# Mutating a minibinder against YjhB

The target was the bacterial ADP-ribose pyrophosphatase YjhB, of the NUDIX family.

Target sequence: MSDTTHFQYCQKLVVIDPAANRVLLARRKGEADYDGVYSLIGGKMETTDGSILDAIRREKEEEIGKAPTISIAEDISYNVHFRKKDGNSMILPHFYAEYEGGDIELNDEYSDYAWVPVDQLGEFEPKIDTIPAAVRWATEIGATVKKSRGLTRL

Starting binder sequence: MILFSKRFPDGSELRIYIEGGKIYVEVDDGKEESVSNSLSFDEGKVALEYLLSALRIIRWAAEDMGSKDAEEAAKELEKIVEELIEALS

All structures and binding changes were computed rather than measured, with outcomes reflecting how a predictive model rated each interface.

## 1. V35T + S36M

The binder mutations V35T + S36M sharply decreased predicted affinity relative to the starting design, which served as the first reference. On binder strand 4, V35 had rested against target Y78, while S36 had hydrogen-bonded to target N79. The mutant could not be placed reliably on the target. A more polar side chain at 35 or a bulkier one at 36 could have been responsible.

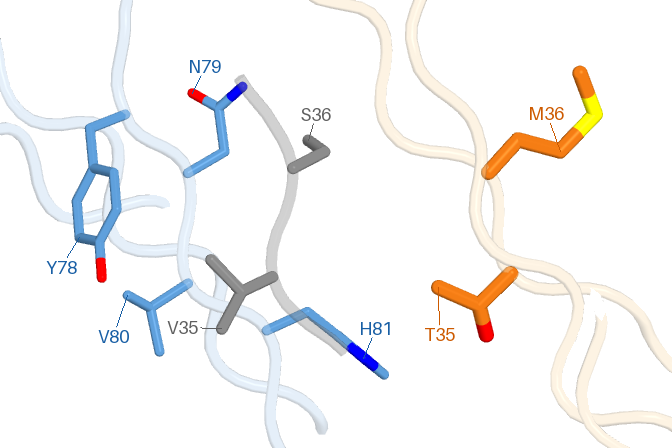
V35T + S36M overlaid on the reference pose, with old side chains gray, new ones orange and target Y78, N79, V80 and H81 blue. Here and below, any dashes link polar atoms that lie close in one sampled model; the text counts only contacts that most of the models share.

## 2. N37G

Predicted affinity fell steeply with N37G. Binder N37, also on strand 4, had formed a hydrogen bond with target W137, and the mutant had no dependable binding orientation. Glycine removes the side chain and loosens the backbone, so it may have both left a gap and destabilized the strand.

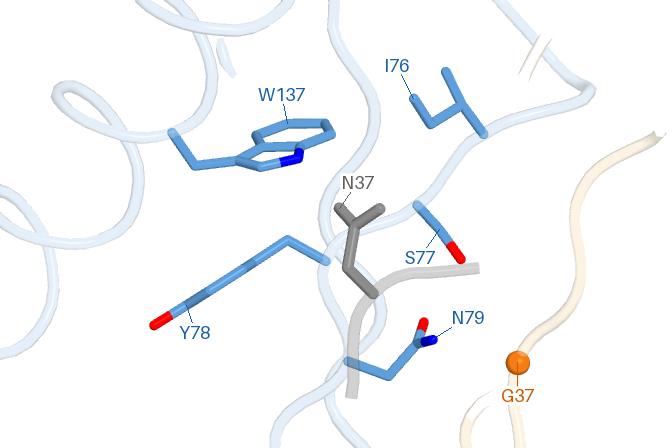
N37G overlaid on the reference pose, beside target I76, S77, Y78, N79 and W137.

## 3. W60Q

W60Q caused a large decrease in predicted affinity. From binder helix 1, W60 had lain against the target's helical residues R136 and E140. No convincing complex emerged with glutamine, which probably could not replace the broad surface that tryptophan offers to such long side chains.

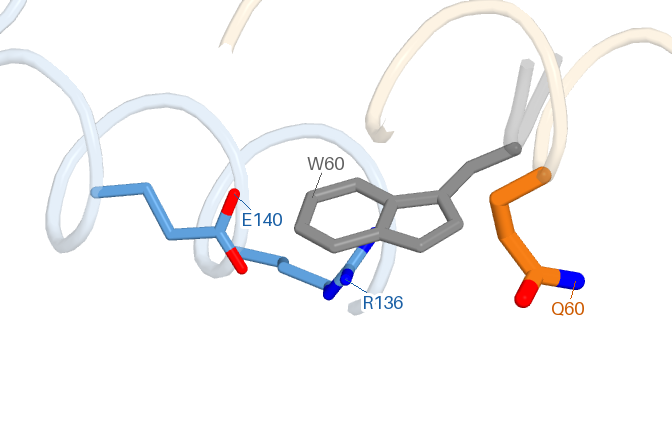
W60Q with target R136 and E140.

## 4. N37Y

With N37Y, predicted affinity dropped far below that of the reference. The mutant's placement was too uncertain to show what replaced the hydrogen bond to target W137. A bulky ring may simply not have fitted between the target's strand and helix.

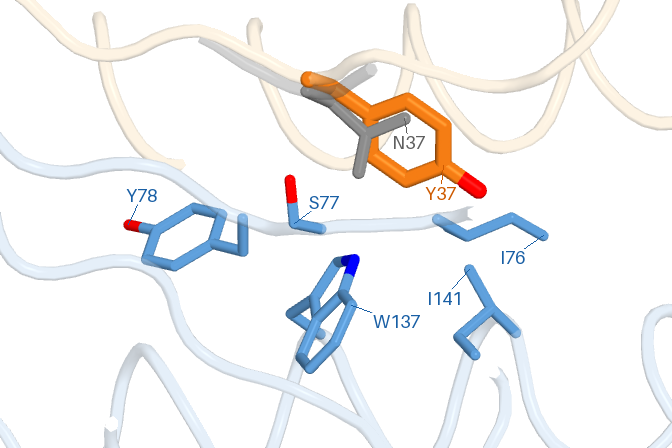
N37Y among target I76, S77, Y78, W137 and I141.

## 5. D42R

D42R increased predicted affinity, and this mutant became the reference. In a binder loop, D42 had formed a salt bridge with target R149. Arginine paired with target D75 instead, although it also sat near the positive charge of R149. The new pairing apparently outweighed both the lost bridge and any repulsion.

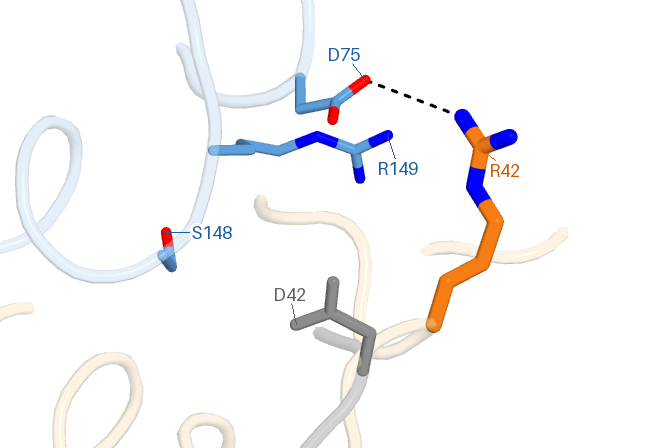
D42R with target D75, S148 and R149.

## 6. S38D

S38D lowered predicted affinity greatly. Like serine, aspartate at this strand 4 position paired with the backbone of target S77 and hydrogen-bonded to target S77 and N79. Elsewhere, binder E33 lost contact with target F82, and binder Y50 stopped packing against target S148. The local bonds did not explain the drop, though partly burying a charge may have been costly.

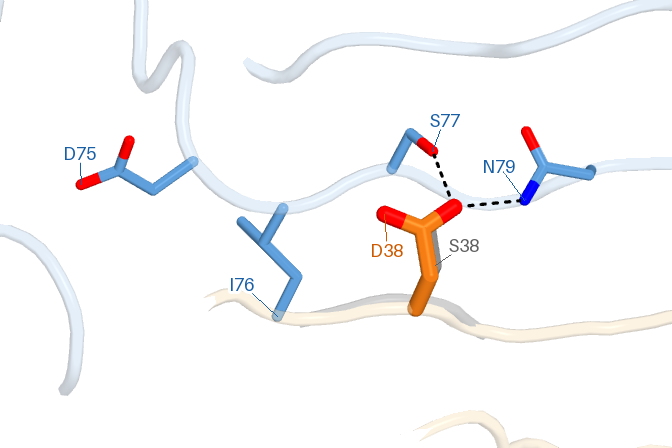
S38D alongside target D75, I76, S77 and N79.

## 7. R42K

Predicted affinity decreased with R42K. Lysine kept the binder loop's positive charge but lost the salt bridge to target D75 and lay against target R149. This suggested that charge alone was insufficient, and that arginine's reach and forked tip better suited the site.

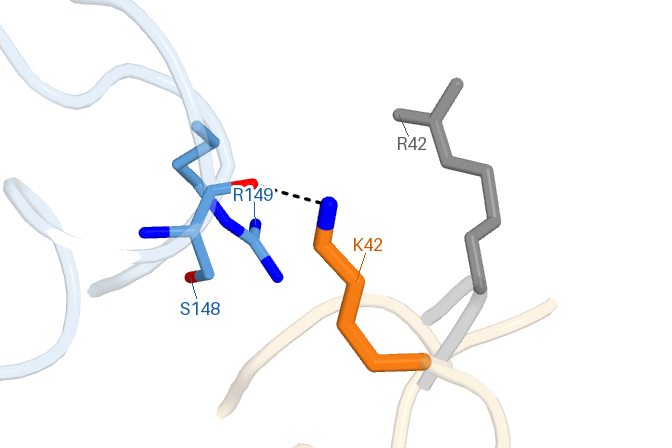
R42K near target S148 and R149, with the reference binder overlaid on the mutant's pose.

## 8. V46S

V46S left predicted affinity about the same and was not kept. On binder helix 1, V46 had only grazed target S148, and serine made no consistent target contact. Binder Y50 also lost its packing against S148. Neither contact seemed to contribute much in this reference.

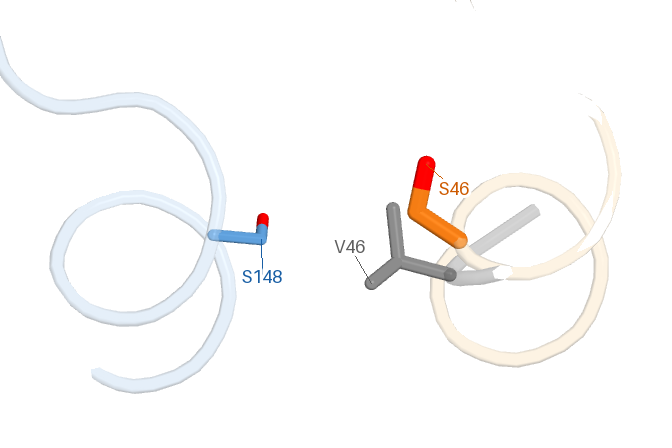
V46S with target S148.

## 9. I57T

I57T produced a large increase in predicted affinity and was carried forward. Binder I57, on helix 1, had pressed against target Y78, W137, E140 and I141. Threonine retained only W137 and E140, and the salt bridge from binder D64 to target R136 disappeared. These losses did not explain the gain, but the smaller side chain may have let the helix settle more comfortably.

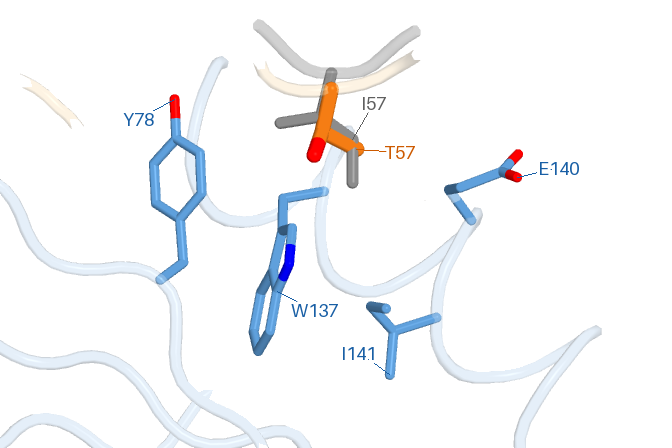
I57T among target Y78, W137, E140 and I141.

## 10. E32D + N37V

Together, E32D + N37V raised predicted affinity, giving a new reference. Binder loop residue 32 kept its backbone hydrogen bond to target R83. Binder V37 gave up asparagine's bond to target W137 and lightly brushed target S77, Y78, N79 and W137, while binder T57 traded contact with target E140 for Y78.

Valine favors strands and lies between glycine and tyrosine in size, which would fit the earlier results at 37. However, neither mutation was tested alone, so the credit could not be divided.

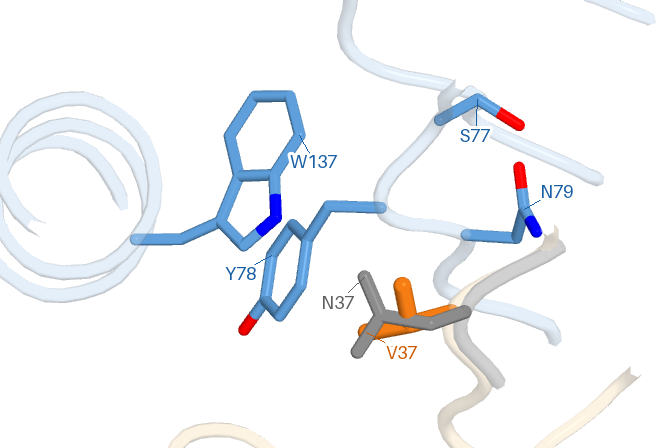
N37V with target S77, Y78, N79 and W137.

## 11. L39I

Predicted affinity was essentially unchanged by L39I, so the reference stayed. Both hydrophobic side chains rested on target I76 from binder strand 4. Packing against target S148 passed from binder Y50 to binder V46, apparently an even exchange.

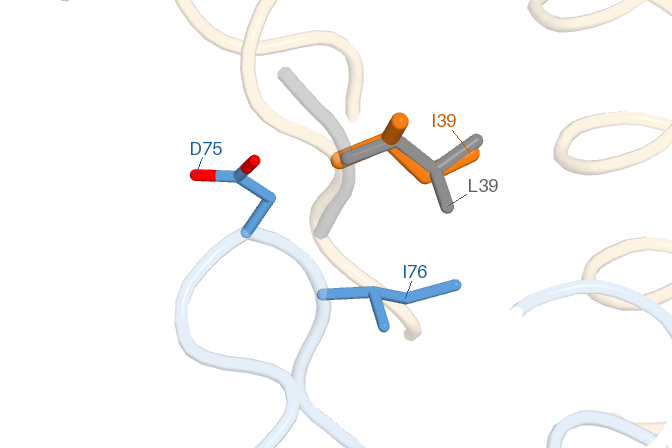
L39I beside target D75 and I76.

## 12. L39I + E43A

L39I + E43A increased predicted affinity, and both mutations entered the reference. Binder I39 stayed against target I76. In the binder loop, E43 had lacked a stable partner, whereas alanine just reached target D75. Binder V46 now nestled against target T144, K147 and S148. Meanwhile, binder R42 lost its bridge to D75, and binder Y50 lost its hydrogen bond and packing with S148.

Because L39I alone had been neutral, the gain pointed to E43A, at least alongside I39. Removing a negative charge near target D75 may have eased repulsion.

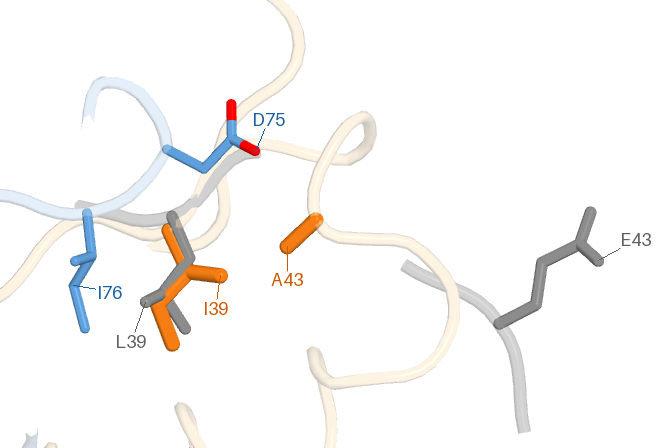
L39I + E43A with target D75 and I76.

## 13. S36L

A decrease in predicted affinity followed S36L. Leucine preserved strand 4's backbone pairing with target N79 and added packing against it, and binder V37 gained contact with target Y78. However, binder S38 lost its side-chain hydrogen bonds to target S77 and N79, and binder V46 parted from target K147. The extra bulk probably disturbed the neighboring polar network.

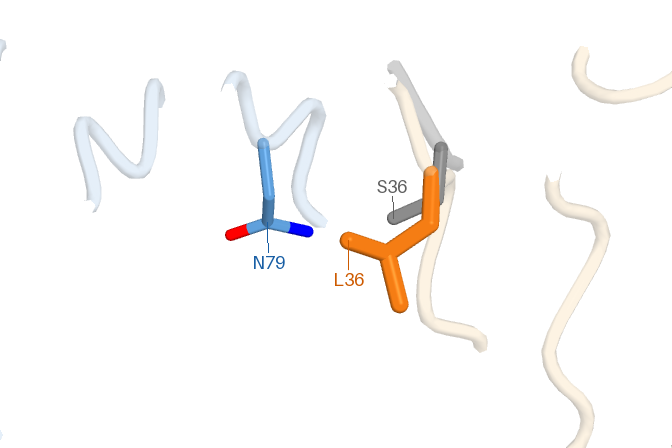
S36L next to target N79.

## 14. E33D + V46P

E33D + V46P reduced predicted affinity. On binder strand 4, residue 33 still leaned on target F82, but proline at 46 lost valine's contacts with target T144, K147 and S148. The salt bridge from binder E49 to K147 also broke. Bridges gained from binder D32 to target R83 and from binder R42 to target D75 evidently did not compensate. Proline may have distorted helix 1, although its effect was not isolated.

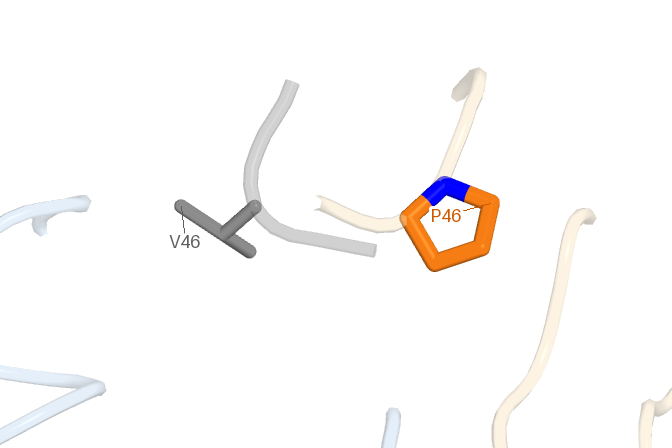
V46P with the reference binder overlaid on the mutant's pose and no target residue near enough to draw.

## 15. E49D

E49D made no appreciable difference to predicted affinity and was not retained. On binder helix 1, aspartate preserved the salt bridge to target K147 and added contact with target T144. Either acidic side chain seemed able to reach the lysine.

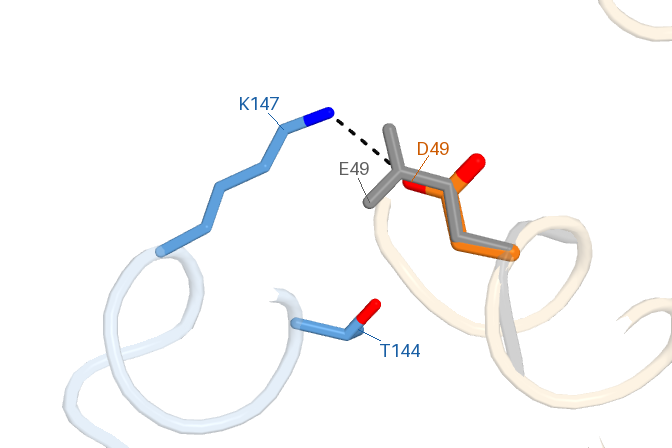
E49D with target T144 and K147.

## What the predictions favored

The best design was mutant 12, which carried E32D + N37V + L39I + D42R + E43A + I57T. Its interface was confidently modelled, and its predicted affinity was far above that of the start.

Final binder sequence: MILFSKRFPDGSELRIYIEGGKIYVEVDDGKDESVSVSISFRAGKVALEYLLSALRTIRWAAEDMGSKDAEEAAKELEKIVEELIEALS

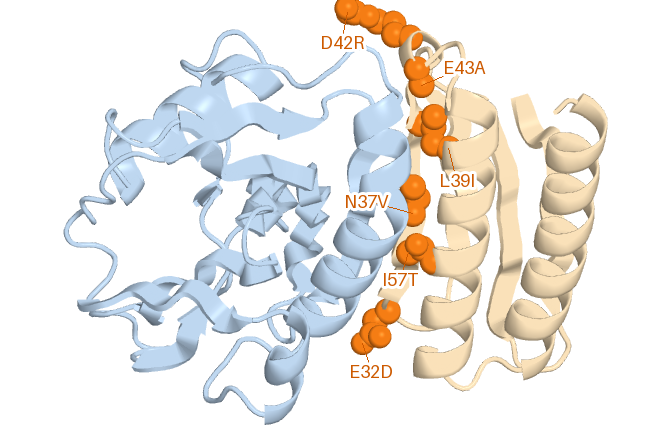
The final complex, with the target pale blue, the binder pale orange and side chains that differ from the start as orange spheres.

The predictions favored a binder strand paired backbone to backbone with target D75, S77, N79, H81 and R83. Along it, small polar serines suited binder positions 36 and 38, while the branched hydrophobic V35, V37 and I39 covered target Y78 and I76. In the following binder loop, arginine was preferred at 42, although its salt bridge did not persist, and alanine was preferred to glutamate at 43.

Binder helix 1 supplied the rest of the interface. The favored arrangement placed a large aromatic W60 against target R136 and E140, and a compact T57 against target Y78 and W137. Binder V46 and Y50 covered the area around target T144, and an acid at binder position 49 paired with target K147. Binder S53 and R56 offered polar partners to target E140, though they, like Y50, were never varied.

The predictions argued against giving the binder bulk at 36, glycine or a large ring at 37, aspartate at 38, glutamine at 60 and, less certainly, proline at 46.